# A helical minibinder against the charged face of PchB

This site posed the problem of gripping a surface where most side chains would be content in water. Lysines, glutamates and amides surrounded a few aromatic and aliphatic groups, so a binder had to cover the nonpolar patches while paying for any polar group it buried. The target was the salicylate biosynthesis protein PchB from Nitrosocosmicus, possibly a single domain of it.

Target sequence: MDVVDCSSLGEIRKNIDSIDMEIVSLLVKRGKYVQQAAKFKSDYSNIEDKKRVDDIIDKVTNYSRELNFDPTVIGKIYSFLIEVYIQFEKKKFLNP

Starting binder, 64 residues: SEEERELFNRQWDSLTDDELRAFFAEADELLANSGGMSRAEIRRLAREVFEEFVARVARRRRAQ

The predicted pose of the binder on its target:
Amino acid sequence: MDVVDCSSLGEIRKNIDSIDMEIVSLLVKRGKYVQQAAKFKSDYSNIEDKKRVDDIIDKVTNYSRELNFDPTVIGKIYSFLIEVYIQFEKKKFLNP
Amino acid sequence: SEEERELFNRQWDSLTDDELRAFFAEADELLANSGGMSRAEIRRLAREVFEEFVARVARRRRAQ
């Protein structure tokens, strides 16, 4: 991973700001795919979604570990992120 | 109608995360045996469950 050594808090914040825009772009893209999934689900699919949620959490925490970053941080973020997207998906199902 | 969509959104946004989780649990339980129902029928039933859930939340909030 290309993380540069910064010499000031201002430099650190500029790098974080740029990364945050990339993160938002990817979160929007993810959300748009989640919206599409609603039309293929007939019953909220809680059981199948639970297996998929567990699979996703395992994948992202394992990847964080491979990148030498605390997997519990990534796990907490993704647990909340997936919950928010599930709520968003169910809302779109109920109110297309 | 657009008014119905906006009312739904306001009701949805009024619920806490814990309340939404409770609604999902009720809806999932009721719809567990929804095989053979169309998407439109499932949506209609789930919306009825939602409306009744929102009414119950409102009653609980007044009692507090």

All structures and effects described here came from computation, not experiment.

In the starting model, binder helix 1 lay against the target's Lys91, Leu94 and Asn95. Helix 2 ran from target Glu83 past Lys90 to Tyr44, and helix 3 met the region around Lys41 and the stretch from Phe93 to Pro96. Each variant was built on the incumbent, the best design up to that point, and compared with it. Mutated residues always belong to the binder.

## The target's C-terminal region and the Lys41 loop

The first variant was Arg5Met + Asp28Asn. Arg5, in helix 1, lay against target Asn95 with a backbone hydrogen bond, while Asp28, in helix 2, hydrogen-bonded to target Asn46 and formed a salt bridge with Lys90. Within the binder, the change sharply decreased predicted affinity. No reliable binding geometry emerged. Asparagine keeps the shape of aspartate without its charge, so the missing salt bridge was a plausible cause, though Met5 could have contributed.

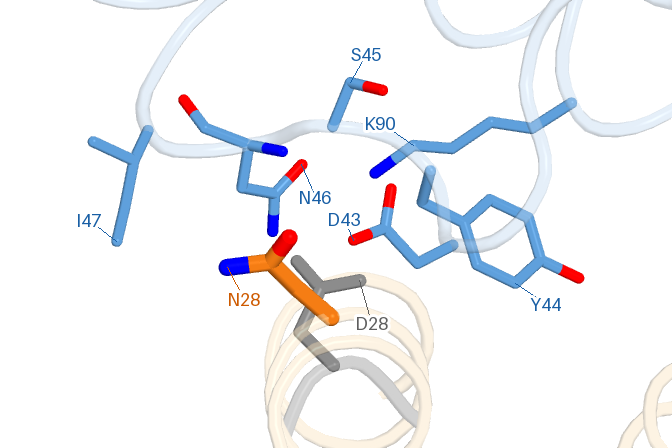
Asp28Asn overlaid on the earlier pose near target Asn46 and Lys90, with the old side chain gray, the new one orange and target residues blue. Dashes in these pictures mark polar contacts in a single prediction; the discussion ignores those that don't recur across predictions.

Arg5Ser + Phe24Val altered the same neighbor of Asn95, along with a helix 2 ring that rested on target Gln87 and Lys90. Honestly, this mutant looked like an improvement in the model, and it became the incumbent. Ser5 kept the backbone hydrogen bond and added a side-chain one to Asn95. Val24 touched only Lys90, and binder Leu20 now reached Gln87. The smaller side chains may have let the helices settle more comfortably, but their contributions could not be separated.

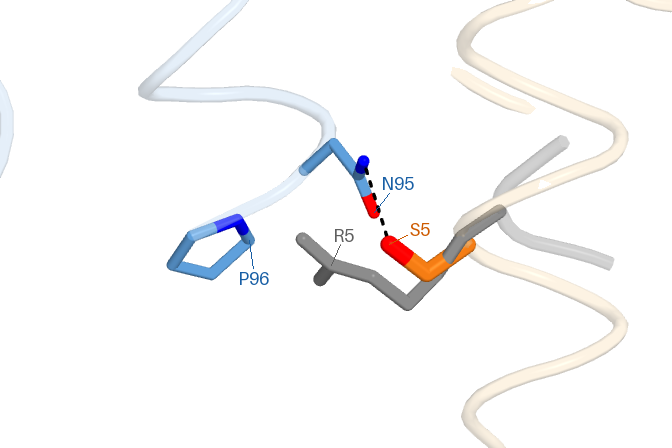
Arg5Ser beside target Asn95 and Pro96.

Next came Arg21Asp + Arg47His. Arg21, in helix 2, formed a salt bridge with target Glu83, and Arg47, in helix 3, lay against target Leu94 and hydrogen-bonded to its backbone. With these applied, predicted contact with the target weakened drastically, leaving no trustworthy pose. Asp21 was the natural suspect, since it put an acid where a positive charge had met Glu83.

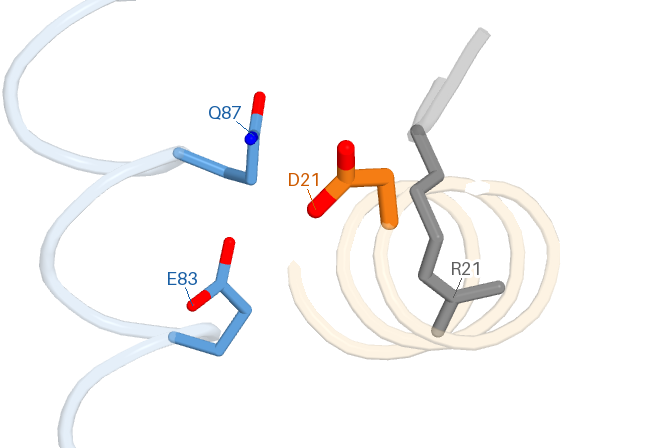
Arg21Asp with target Glu83 and Gln87.

Val24Phe + Arg39Lys restored the ring where valine touched Lys90, and shortened a helix 3 residue that rested on target Phe93 and bonded to the backbone of Lys41. The change decreased predicted affinity. Phe24 regained Gln87 while Leu20 lost it, and Lys39 stayed on Phe93 but moved its hydrogen bond to the backbone of target Ala38. New bonds from Asp28 to Tyr44 and Arg47 to Asn95 evidently did not compensate.

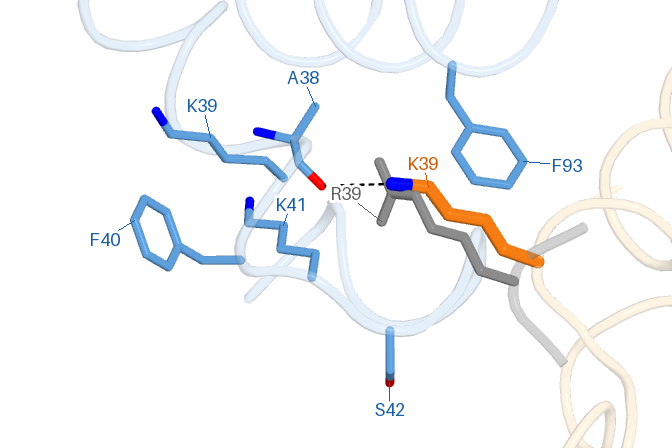
Arg39Lys among target Ala38, Lys41 and Phe93.

Arg39Lys + Arg47His replaced the helix 3 arginines that bonded to the backbones of Lys41 and Leu94. This mutant looked like a predicted improvement and became the incumbent, carrying Ser5 and Val24 with it. Both backbone bonds survived. Lys39 added contact with target Ser42, Asp28 engaged Tyr44, and Asn9 met Lys91, although Phe8, Phe23 and His47 no longer lay against Leu94, nor Ile42 against Phe93. Shorter donors may have suited these backbone carbonyls. Since each mutation had also appeared in a losing pair, Phe24 and Asp21 became the likelier causes of those losses.

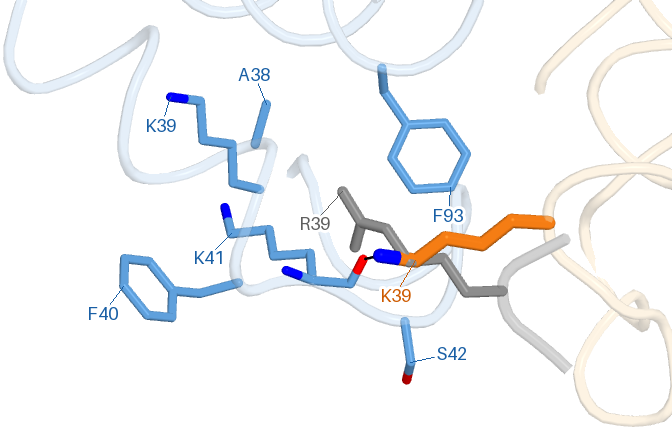
Arg39Lys with target Lys41, Ser42 and Phe93.

In Trp12Ile + Arg43Gln, the original tryptophan of helix 1 covered target Lys91, and the arginine of helix 3 bonded to the Phe93 backbone while lying along Leu94 and Pro96. Contact with the target was predicted to weaken severely, and the complex could not be placed with confidence. Isoleucine lacks the broad face that suits a lysine side chain, and glutamine lacks arginine's reach and charge. Either loss might have been enough.

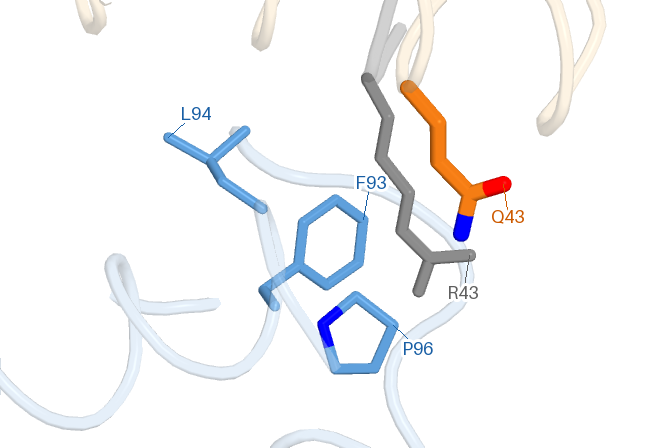
Arg43Gln overlaid on the earlier pose beside target Phe93, Leu94 and Pro96.

## Helix 2 and the surface around Tyr44

Val24Phe + Ala27Met enlarged two helix 2 residues, the valine against Lys90 and an alanine that only grazed target Tyr44. The change greatly decreased computed affinity. Phe24 again took Gln87 at the expense of Leu20, and Met27 reached Tyr44 while Asp28 lost its hold on that residue. The added bulk seemed to displace useful contacts, consistent with the earlier result for Phe24.

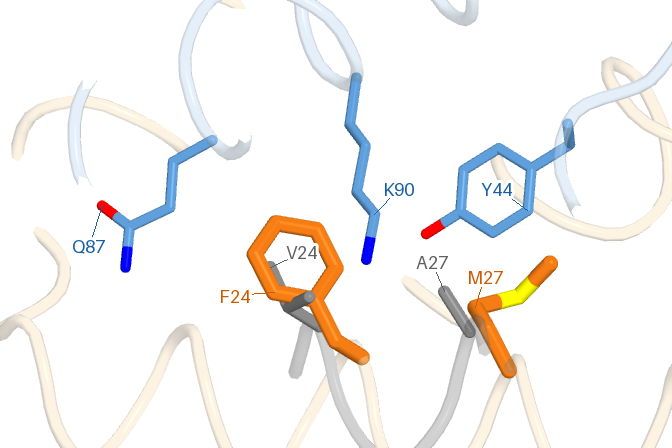
Val24Phe + Ala27Met with target Tyr44, Gln87 and Lys90.

Arg21Asp + Ala25Arg changed the salt-bridge partner of Glu83 and, one turn along, an alanine with no persistent target contact. In the model, the mutant looked like a long step backward. Asp21 merely brushed Gln87, and Arg25 found no steady partner. A nearby arginine therefore did not rescue the charge reversal, which suggested that the positive charge needed to sit within reach of Glu83.

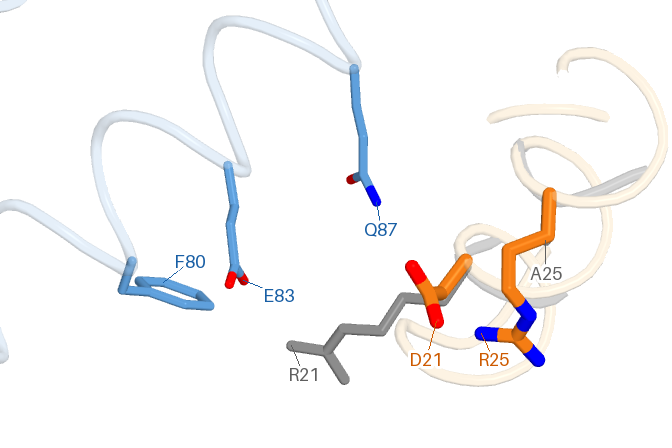
Arg21Asp + Ala25Arg near target Phe80, Glu83 and Gln87.

Leu31Phe + Lys39Tyr put rings in place of the helix 2 leucine on Tyr44 and the lysine that touched Ser42, Phe93 and the Lys41 backbone. With both applied, predicted contact weakened greatly. Phe31 stayed on Tyr44, but Tyr39 kept only Phe93. Binder Glu4 and Phe8 gained contacts, while Ser5 lost its backbone bond and Arg43 left Leu94. Tyrosine probably could not deliver a hydrogen bond into the loop as lysine and arginine had, though Phe31 may have shared the blame.

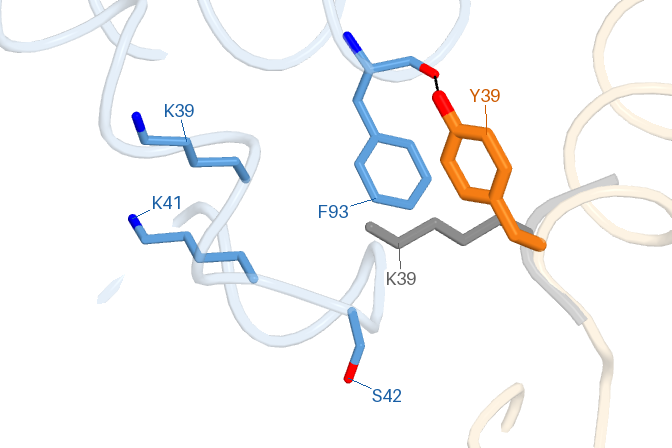
Lys39Tyr with target Lys41, Ser42 and Phe93.

## Lys91, Asn95 and the Tyr44 region

Asp13Tyr + Ile42Lys replaced a helix 1 acid paired with Lys91 and a helix 3 isoleucine lying loosely near target Ser42, Asp43, Tyr44 and Phe93. The change decreased predicted affinity by a wide margin. Tyr13 lay against Lys91 without a salt bridge, and Lys42 formed no firm contact, even with Asp43. Phe8 gained contacts and Asn9 now hydrogen-bonded to Lys91, but the backbone bonds involving Ser5 and Lys39 disappeared. Nonpolar contact seemed a poor trade for the charge pair, although Lys42 may also have disturbed the loop.

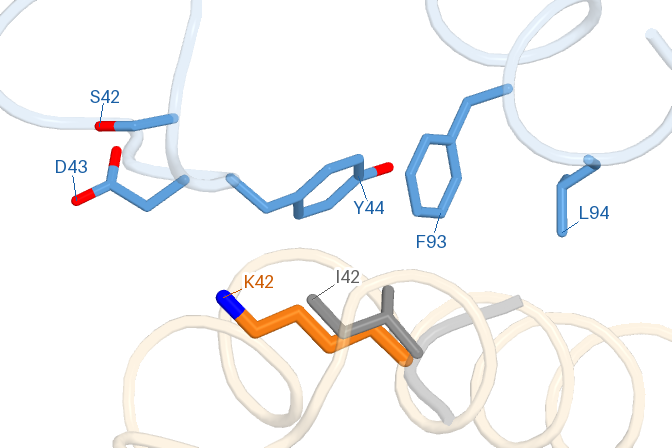
Ile42Lys near target Ser42, Asp43, Tyr44 and Phe93.

Ser5Ile + Arg43Gln changed the serine hydrogen-bonded to Asn95 and the arginine spanning Phe93 to Pro96. Honestly, the prediction looked like a major step backward, with no dependable docking arrangement. Gln43 had now accompanied this result with different partners, pointing toward a need for arginine. However, isoleucine also removed the serine's hydroxyl, so the case remained circumstantial.

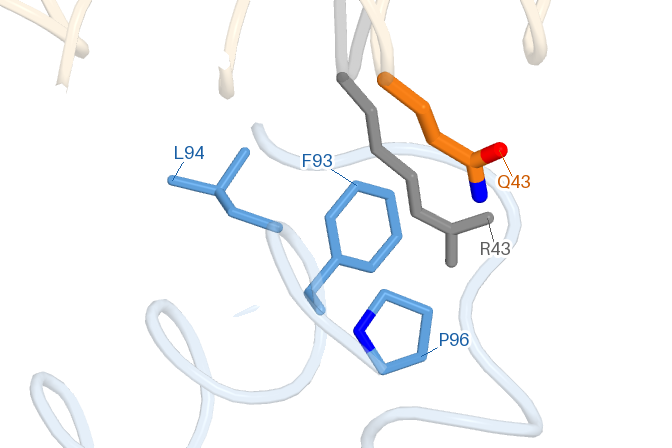
Arg43Gln overlaid on the earlier pose with target Phe93, Leu94 and Pro96.

Ser5Lys + Asp28Glu lengthened both the serine at Asn95 and the aspartate, which by now bonded to Tyr44 and bridged to Lys90 while sitting close to the like-charged target Glu48. Modelled contact weakened drastically, and no convincing pose remained. Glutamate kept the charge, but its extra methylene may have spoiled the geometry or brought it nearer Glu48. Lys5 could also have mattered, although the starting design had accommodated a long, basic residue there.

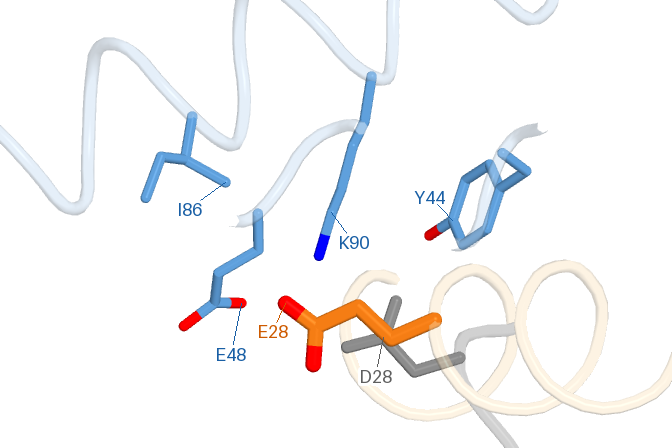
Asp28Glu overlaid on the earlier pose among target Tyr44, Glu48 and Lys90.

Asn9Asp + Trp12Tyr altered neighbors in helix 1 that both lay against Lys91, with Asn9 also hydrogen-bonding to Asn95. The change greatly decreased predicted affinity and left the binding mode unresolved. Tyrosine's smaller ring may have covered the lysine poorly, which would fit the Ile12 result. Aspartate also introduced a charge that might have been costly to bury.

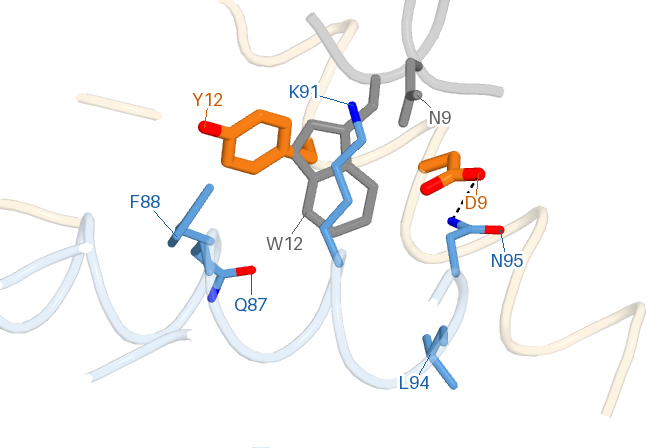
Asn9Asp + Trp12Tyr near target Lys91, Leu94 and Asn95.

Asn9Ala + Leu20Thr trimmed that same asparagine, between Lys91 and Asn95, and the helix 2 leucine on Gln87. This mutant looked like a wash in the calculations, and the incumbent stayed. Ala9 scarcely reached either former partner, while Thr20 maintained contact with Gln87. Unless the two effects cancelled, the Asn9 hydrogen bond was dispensable, which suggested that the preceding variant suffered from the new charge or the lost tryptophan.

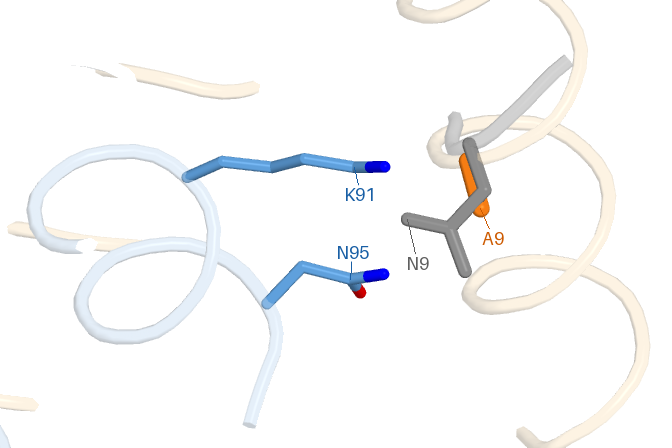
Asn9Ala with target Lys91 and Asn95.

Asp28His + Ile42Asp removed the acid linking Tyr44 and Lys90 and placed one at the lightly engaged position 42. With these applied, contact was predicted to weaken severely, and the model found no credible placement. Histidine could not offer Lys90 a negative charge, and Asp42 may have been unwelcome near target Asp43.

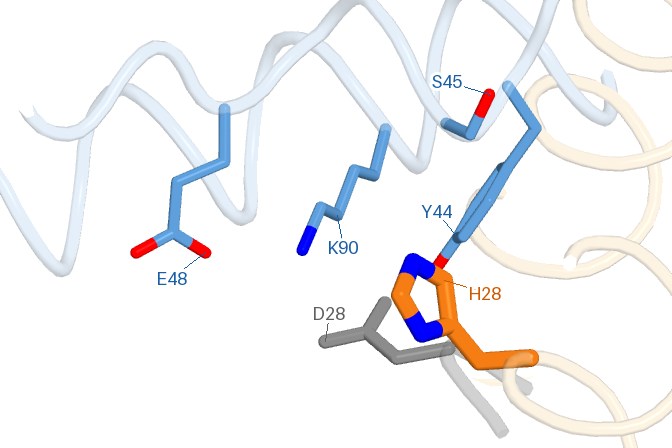
Asp28His overlaid on the earlier pose near target Tyr44, Glu48 and Lys90.

Asp28Arg + Ala32Leu reversed the charge facing Lys90 and enlarged a binder loop alanine that just skimmed target Ser45. The change sharply decreased computed affinity, leaving the pose uncertain. Arginine might have paired with Glu48, but it would also have confronted Lys90. Like the other replacements at 28, it suggested that aspartate's charge and short reach both mattered, though Leu32 could have crowded the interface too.

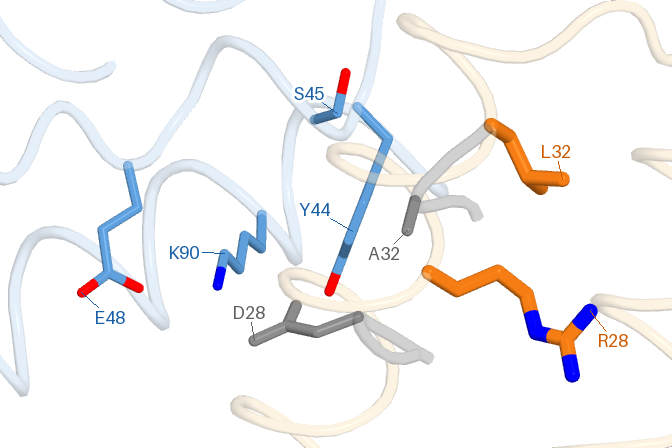
Asp28Arg + Ala32Leu overlaid on the earlier pose by target Tyr44, Ser45, Glu48 and Lys90.

Asp13Asn + Ala32Val neutralized the acid paired with Lys91 and put a branched residue where alanine skimmed Ser45. The mutant looked like a large predicted step backward, without a well-defined complex. Losing the salt bridge would fit the Tyr13 result, while crowding at position 32 would fit the Leu32 result, so the cause stayed ambiguous.

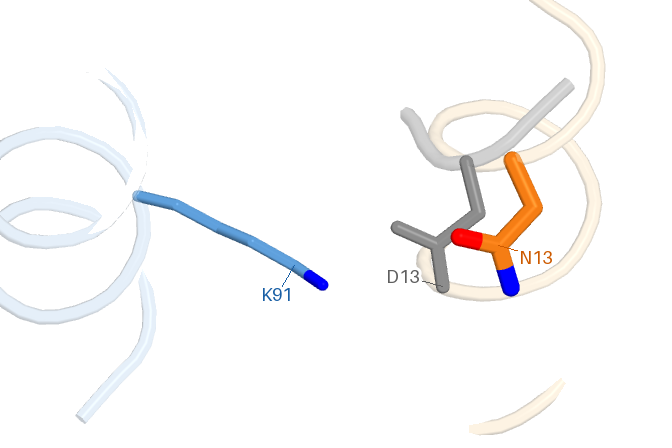
Asp13Asn overlaid on the earlier pose beside target Lys91.

## What the PchB surface asks of a binder

The best design carried Arg5Ser + Phe24Val + Arg39Lys + Arg47His. Its predicted binding was far better than that of the starting design, and its interface was modelled with confidence.

Final sequence: SEEESELFNRQWDSLTDDELRAFVAEADELLANSGGMSKAEIRRLAHEVFEEFVARVARRRRAQ

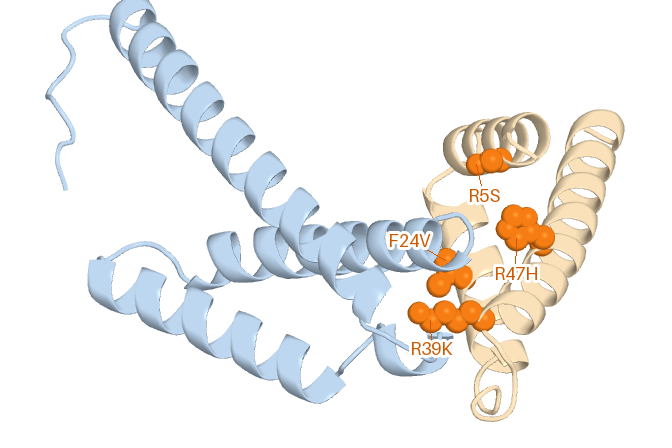
The final complex, with the target pale blue, the binder pale orange and side chains that differ from the start as orange spheres.

Because mutations always came in pairs, preferences at single positions remained inferences. The predictions favored a binder that matched the target's charges closely: Asp13 for Lys91, Arg21 for Glu83, and Asp28 for Lys90 and the hydrogen bond to Tyr44. They also favored the broad ring of Trp12 over Lys91 and Leu31 against Tyr44.

Along helix 3, the models preferred donors able to reach exposed target backbone, with Lys39 at Lys41, Arg43 at Phe93 and His47 at Leu94. Modest size seemed best elsewhere, with serine at 5 beside Asn95, valine at 24 on Lys90, and alanine at 27 and 32. Positions 9 and 20 tolerated alanine and threonine together.

The predictions argued against removing or reversing the paired charges, lengthening Asp28, shrinking Trp12 or Arg43, putting a charge at 42, and adding bulk near Tyr44 and Gln87 merely to gain contacts.